Researcher: The surface this nanobody covers on Toll-like receptor 2 from Melipona bicolor is mostly loops and a little helix, with aromatic side chains among polar and charged ones.

The target sequence is MRIDARTFRVVFFLRTLDLRNNTIDRIESNAFLPLYNLHKLEPSEKRLHKLGAQQFNGLFVLNRLTLSRNAIANLDPLAFRDCSNLKELHLSGNELTTVPDAPRDLALLKTLNHGENRSSL

The starting nanobody is EVQLVESGGGTVQPGGSLRLSCEVSGTGVKIYISGWDRQAPGKQRELVATISKTGHIFYADSVKGRFAISRDKDKNTVYLEMNNLKPEDTAVYYCDVPYPDKDTGEPNPSWGQGTQVTVSS

Here is the predicted structure of the unmutated complex.
Amino acid sequence: MRIDARTFRVVFFLRTLDLRNNTIDRIESNAFLPLYNLHKLEPSEKRLHKLGAQQFNGLFVLNRLTLSRNAIANLDPLAFRDCSNLKELHLSGNELTTVPDAPRDLALLKTLNHGENRSSL
Amino acid sequence: EVQLVESGGGTVQPGGSLRLSCEVSGTGVKIYISGWDRQAPGKQRELVATISKTGHIFYADSVKGRFAISRDKDKNTVYLEMNNLKPEDTAVYYCDVPYPDKDTGEPNPSWGQGTQVTVSS
Repeated sequence: MRIDARTFRVVFFLRTLDLRNNTIDRIESNAFLPLYNLHKLEPSEKRLHKLGAQQFNGLFVLNRLTLSRNAIANLDPLAFRDCSNLKELHLSGNELTTVPDAPRDLALLKTLNHGENRSSL
Repeated sequence: EVQLVESGGGTVQPGGSLRLSCEVSGTGVKIYISGWDRQAPGKQRELVATISKTGHIFYADSVKGRFAISRDKDKNTVYLEMNNLKPEDTAVYYCDVPYPDKDTGEPNPSWGQGTQVTVSS
């Protein structure tokens, strides 16, 4: 199942979106753009493999993003550029081999969870 | 306190044009993300357009190609240019400018009183 910007247009006032019980394996560019009031997003526990630069555009007030228990191996350095108010990012239980660069510029980030990924040690 | 004043509504004939403005005032508030919603009599409130912090724009299918959202950061103003207006566009139009609460980080949406747009022959 994949989602795009038309998926959520009728629920644009949502503050919390939990998609953990869905079979989402692809998030299109700007898929959450209509949800500009979204504070918490949990699309985790799905078969996501990579995140590009444009999946989380428009999530300016997003405070918590949970991507835990996906299959993410690649995370674009610009993936969270629009999420400048993000305080919690959870990436545990993915396929990352290094600490990703993308969260480095999130000035308000207080929690970065990236345990249980692919480590050589 | 944040205040939103929508203006630019009115009555026009089909095919006409209007430019809506949303002036944002208040202590320390800057426009980073904003949206226009509308509500016609007897219908649910619907998203019309959004513009993100980095300039990504969503339009509802019903207005795509006819409406243009923009903003002027120097004037703290969001615009909606409406062209080729149809009777279906008749509604009260609302500007929404969410900002994070400084203490909780939760979004605090701001809505004005709305401006009436009437498209009639």

Numbering is sequential along each chain, with no antibody scheme. How do the two meet?

Modeller: All structures and outcomes here are predictions and may not reflect real binding. The three CDR loops and part of the framework spread over the target's Phe12, Leu33, Pro34, Tyr36 and Phe60, with polar contacts to its Asn57 and Asp82. Each step is compared with the reference, the best design so far.

Researcher: The first step is S52R/P107L. The binder's Ser52 hydrogen-bonds to target Asp82, while its Pro107 lies against His39 and Val61 and bonds to Arg15 through the backbone. What happens?

Modeller: Predicted affinity is much lower, so the start remains the reference. No reliable binding arrangement emerges, leaving no contacts to explain the loss.

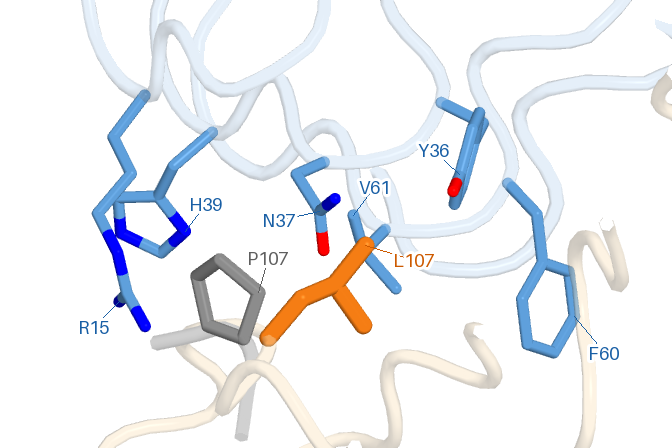
P107L overlaid on the earlier pose near target Arg15, His39 and Val61, with the old side chain gray, the new one orange and target residues blue. In every panel, a dashed line is a polar contact in that particular model; the text counts only contacts that most of the models share.

Researcher: What about I33M/P98M? In the binder, Ile33 touches the target's Tyr36, Gly58 and Phe60, and Pro98 its Tyr36 and Asn37.

Modeller: The pair is expected to reduce affinity greatly and is dropped. The binder's placement is again uncertain. Two flexible methionines might fit Tyr36 poorly, but that is conjecture.

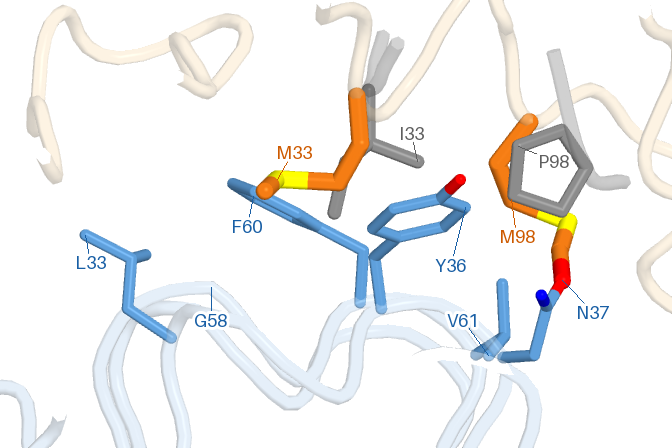
I33M/P98M with target Tyr36, Asn37, Gly58 and Phe60.

Researcher: In F58I/E106Y, the binder's Phe58 starts against target Ala5, Arg9, Leu33 and Pro34, and its Glu106 against His39. How does that fare?

Modeller: Predicted affinity is far lower, with no trustworthy pose, and the reference stands. Isoleucine may not cover what the ring does, though either mutation could be responsible.

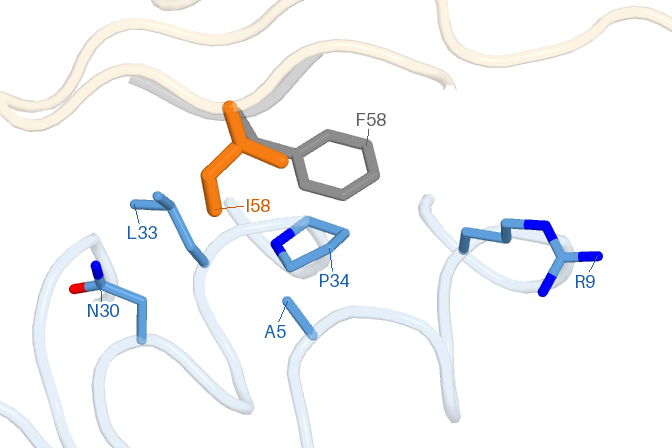
F58I overlaid on the earlier pose beside target Ala5, Arg9, Leu33 and Pro34.

Researcher: I33V/S52T alters the binder's Ile33, on target Tyr36, Gly58 and Phe60, and Ser52, bonded to target Asp82. What is the result?

Modeller: It is expected to enhance affinity and becomes the reference. Val33 keeps only Tyr36, while Thr52 and the binder's Thr54 both leave Asp82 and meet Phe60. Threonine's methyl group suits an aromatic face, so nonpolar packing may outweigh the lost hydrogen bonds.

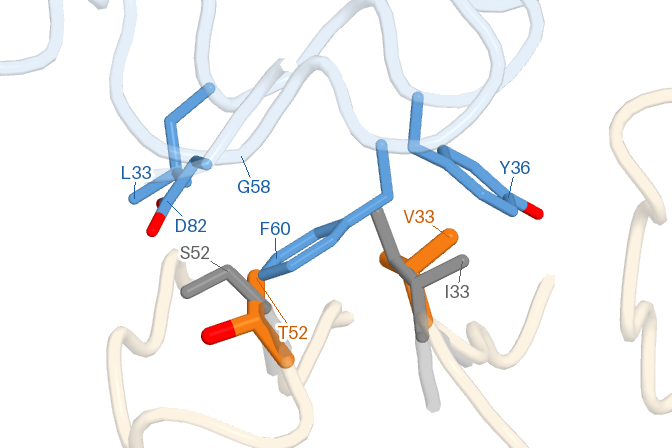
I33V/S52T with target Tyr36, Phe60 and Asp82.

Researcher: Next is H56Y/F58W in CDR2. His56 now touches the target's Leu33 and bonds to its Asn57 and Asp82; Phe58 covers the patch from Ala5 to Pro34.

Modeller: Predicted affinity is lower, and neither is kept. Tyr56 bonds to Arg81 in place of Asp82, and Trp58 bonds to the Ala5 backbone. However, the binder's Asp37 loses its hydrogen bond to Tyr36, and its Asp61 a salt bridge to Arg6. The larger rings may displace the framework.

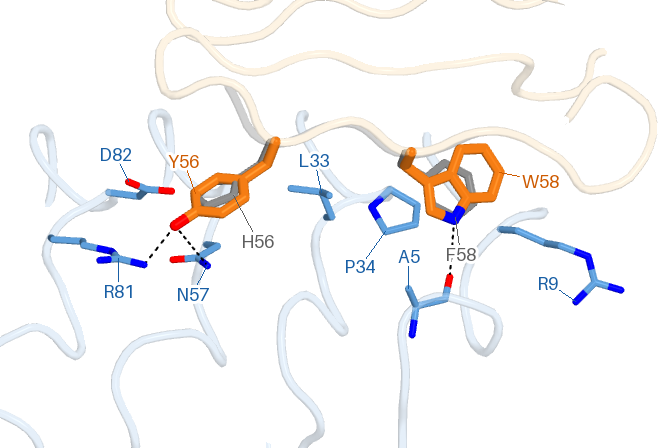
H56Y/F58W with target Ala5, Leu33, Asn57, Arg81 and Asp82.

Researcher: And F58N/Y99W? The binder's Phe58 has that same patch, while Tyr99 in CDR3 only grazes target Val61.

Modeller: This is expected to reduce affinity, so the reference holds. Trp99 makes a backbone hydrogen bond to target His39, and binder Asp61 pairs with Arg9, but Asn58 reaches only Leu33. Losing the ring's broad coverage probably costs more than those gains.

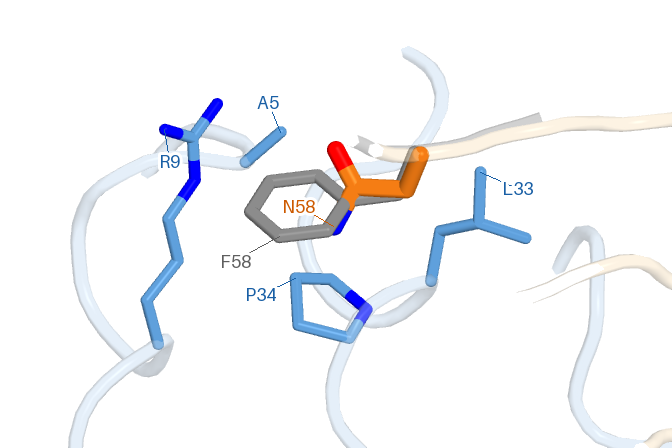
F58N with target Ala5, Arg9, Leu33 and Pro34.

Researcher: T54R/Y99W replaces the binder's Thr54, resting on target Phe60, and again Tyr99, at the edge of Val61. What follows?

Modeller: Predicted affinity is higher, and both mutations enter the reference. Arg54 lies along the target's Phe60 and Arg81, hydrogen-bonds to Asn57 and forms a salt bridge with Asp82. These links plausibly offset the nearby positive charge of Arg81. Trp99 again bonds to His39, so the credit cannot be assigned to one mutation.

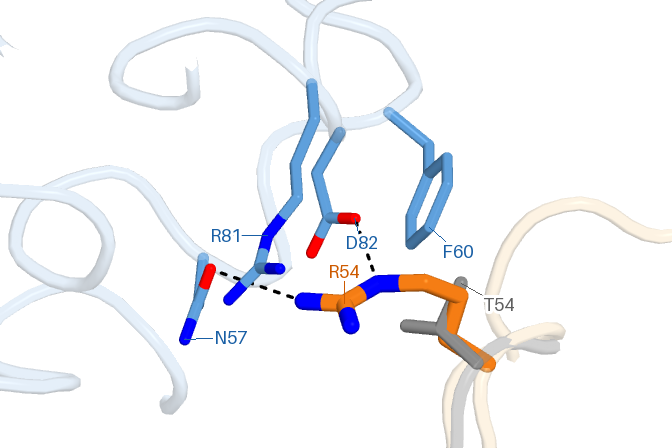
T54R with target Asn57, Phe60, Arg81 and Asp82.

Researcher: Then comes R54N/P98S. The binder's Arg54 has the contacts just described, and its Pro98 sits against target Tyr36, Asn37 and Val61.

Modeller: A large reduction in affinity is expected, and the pair is discarded. Asn54 keeps Phe60 and hydrogen-bonds to Asp82, but lacks the salt bridge and the Asn57 bond. Ser98 bonds to Asn37 and loses Val61. Losing both a charge pair and proline's rigidity may explain the drop.

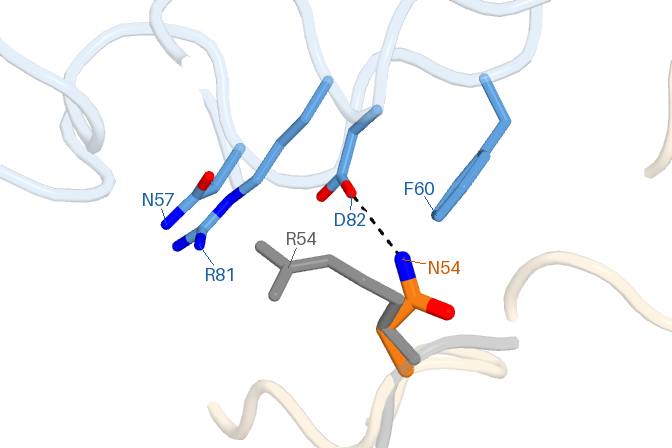
R54N with target Asn57, Phe60, Arg81 and Asp82.

Researcher: What does S34F/P107M do? The binder's Ser34 only brushes target Tyr36, and its Pro107 now hardly reaches Arg15.

Modeller: It is expected to enhance affinity, giving a new reference. Met107 rests on target Val61 and bonds to His39 through its backbone, while binder Tyr32 gains a hydrogen bond to Asn85. Methionine's reach may let CDR3 settle against the target. Phe34 makes no consistent target contact, so its role is unexplained.

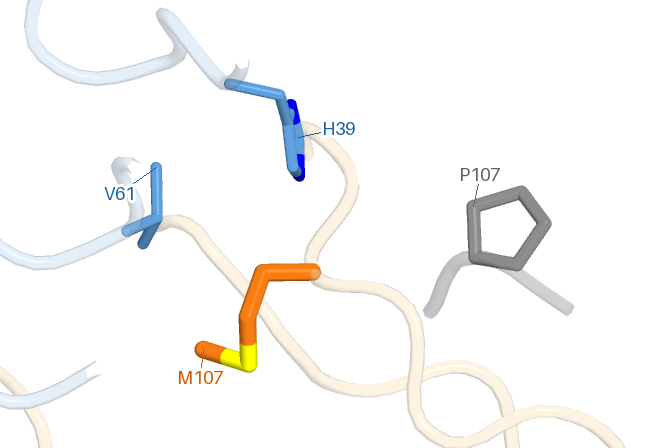
P107M near target His39 and Val61, with the old binder overlaid on the new pose.

Researcher: P98L/P109H replaces two CDR3 prolines. Pro98 touches the target's Tyr36 and Val61, and Pro109 its Phe13 and Asn37. What is predicted?

Modeller: Affinity is predicted to be lower, so both prolines stay. Leu98 trades Tyr36 for Phe60, while His109 leaves Phe13, meets Tyr36 and bonds to Asn37. The binder's Glu106 also loses a salt bridge to Arg15, which suggests that the loop shifts.

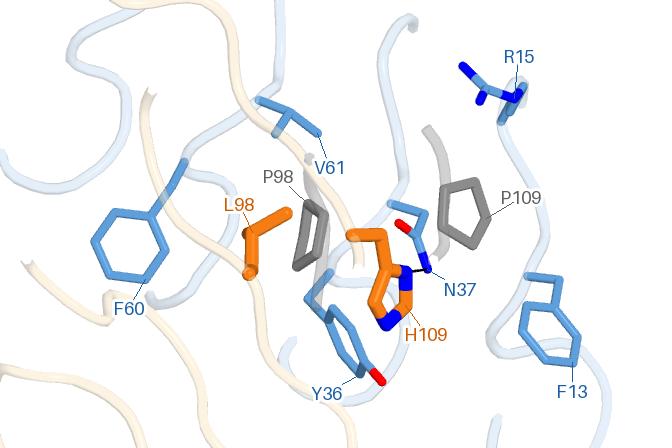
P98L/P109H with target Phe13, Tyr36, Asn37, Phe60 and Val61.

Researcher: How about G35S/K53N? The binder's Gly35 makes minimal contact with target Tyr36, and its Lys53 lies on Phe60.

Modeller: The expected effect is reduced affinity, and the reference is unchanged. Ser35 hydrogen-bonds to Tyr36 and Asn53 keeps Phe60, but the binder's Leu47 loses Tyr36 and its Tyr32 loses the Asn85 bond. A side chain at 35 may disturb how Tyr36 is seated.

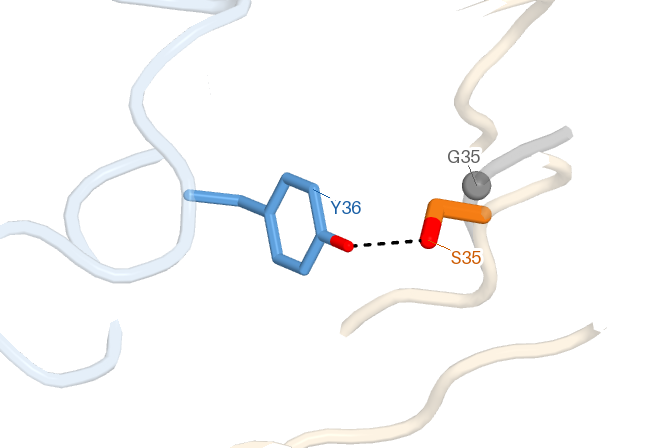
G35S with target Tyr36.

Researcher: In R54H/F58H, the binder's Arg54 starts on target Asn57, Arg81 and Asp82, and Phe58 on Ala5, Arg9, Leu33 and Pro34. How do histidines compare?

Modeller: Predicted affinity is lower, and they are not adopted. His54 touches Phe60 and has a hydrogen bond to Asp82 instead of the salt bridge. His58 retains only Leu33 and Pro34. Smaller, mostly neutral rings seem to offer too little reach and charge.

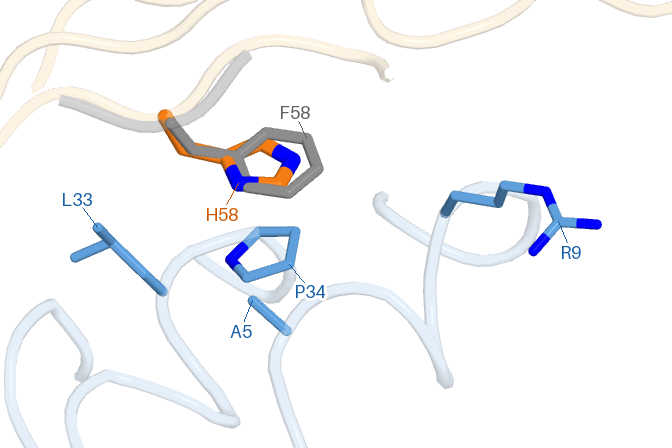
F58H with target Ala5, Arg9, Leu33 and Pro34.

Researcher: G35M/H56T changes the binder's Gly35, just beside target Tyr36, and His56, against Leu33 and Asn57. What then?

Modeller: It is expected to reduce affinity sharply and is set aside. Met35 contacts Tyr36, but the binder's Val33 and Leu47 both lose that ring, again suggesting crowding. Thr56 appears too short, merely skimming the target's Asn30, Leu33 and Asn57.

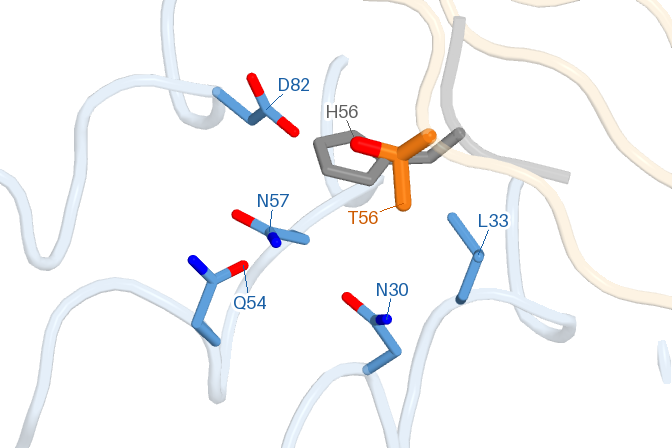
H56T with target Asn30, Leu33 and Asn57.

Researcher: And H56R/P109H, with the binder's His56 on target Leu33 and Asn57, and its Pro109 on Phe13 and Asn37?

Modeller: Predicted affinity is much lower; the reference stays. Arg56 keeps histidine's contacts, bonds to Asn57 and pairs with Asp82, but sits near the positive Arg81, and binder Arg54 loses its own Asn57 bond. The two binder arginines may compete. Phe13 also loses contact with both His109 and the binder's Arg45.

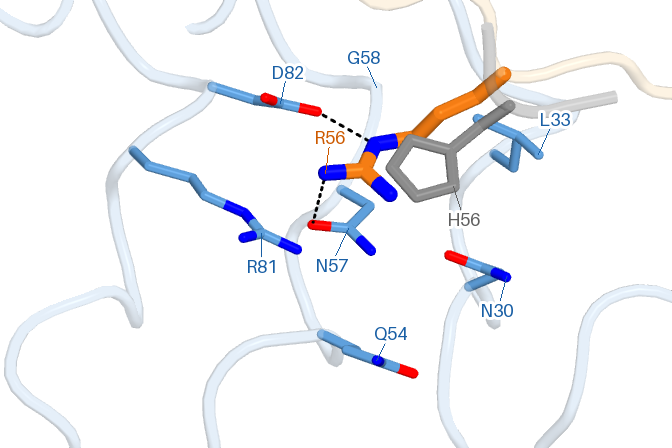
H56R with target Leu33, Asn57, Arg81 and Asp82.

Researcher: What of R54Y/M107P? The binder's Arg54 engages target Asn57, Arg81 and Asp82, and its Met107 engages His39 and Val61.

Modeller: Affinity is expected to fall greatly, so neither carries forward. Tyr54 rests on Phe60 and Asp82 without a salt bridge, and Pro107 scarcely reaches Arg15. Binder Glu106 loses its salt bridge to Arg15 too. CDR2 and CDR3 both appear to lose their grip.

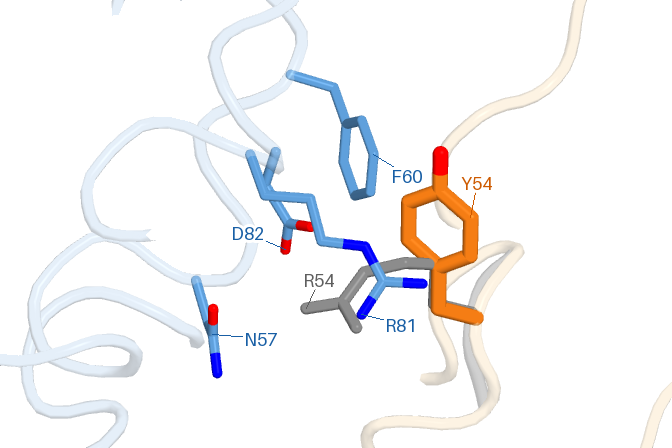
R54Y with target Asn57, Phe60, Arg81 and Asp82.

Researcher: Which design is best overall?

Modeller: The one carrying I33V/S34F/S52T/T54R/Y99W/P107M. Its predicted affinity is much higher than the start's, with moderate confidence in the interface.

Its sequence is EVQLVESGGGTVQPGGSLRLSCEVSGTGVKIYVFGWDRQAPGKQRELVATITKRGHIFYADSVKGRFAISRDKDKNTVYLEMNNLKPEDTAVYYCDVPWPDKDTGEMNPSWGQGTQVTVSS

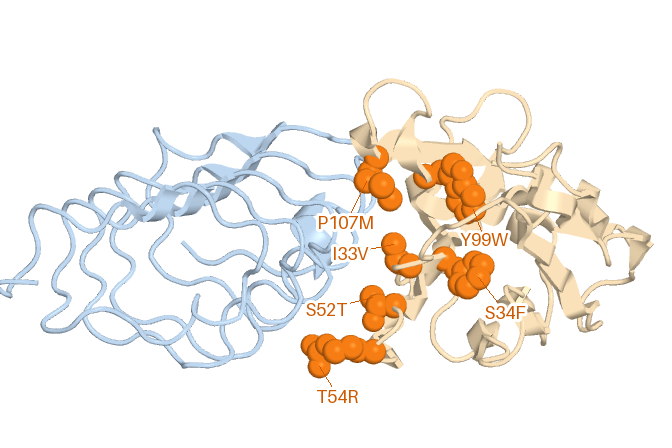
The final complex, target pale blue and binder pale orange, with side chains that differ from the start as orange spheres.

Researcher: What does this target want from a binder?

Modeller: Since mutations come in pairs, single-position preferences are inferences. The predictions favor compact side chains around the target's aromatics: Val33, Thr50 and Pro98 on its Tyr36, and Thr52 on its Phe60. They favor a long, positive Arg54 reaching target Asn57 and Asp82, His56 against Leu33, and Phe58 across the patch around Pro34. In CDR3, they favor Met107 on Val61, Glu106 paired with Arg15 and Pro109 on Phe13.

They disfavor adding a side chain at binder position 35, replacing the prolines at 98 and 109, resizing the ring at 58, removing the charge at 54, or adding a second arginine at 56. A new hydrogen bond often fails to raise predicted affinity when neighboring contacts are lost.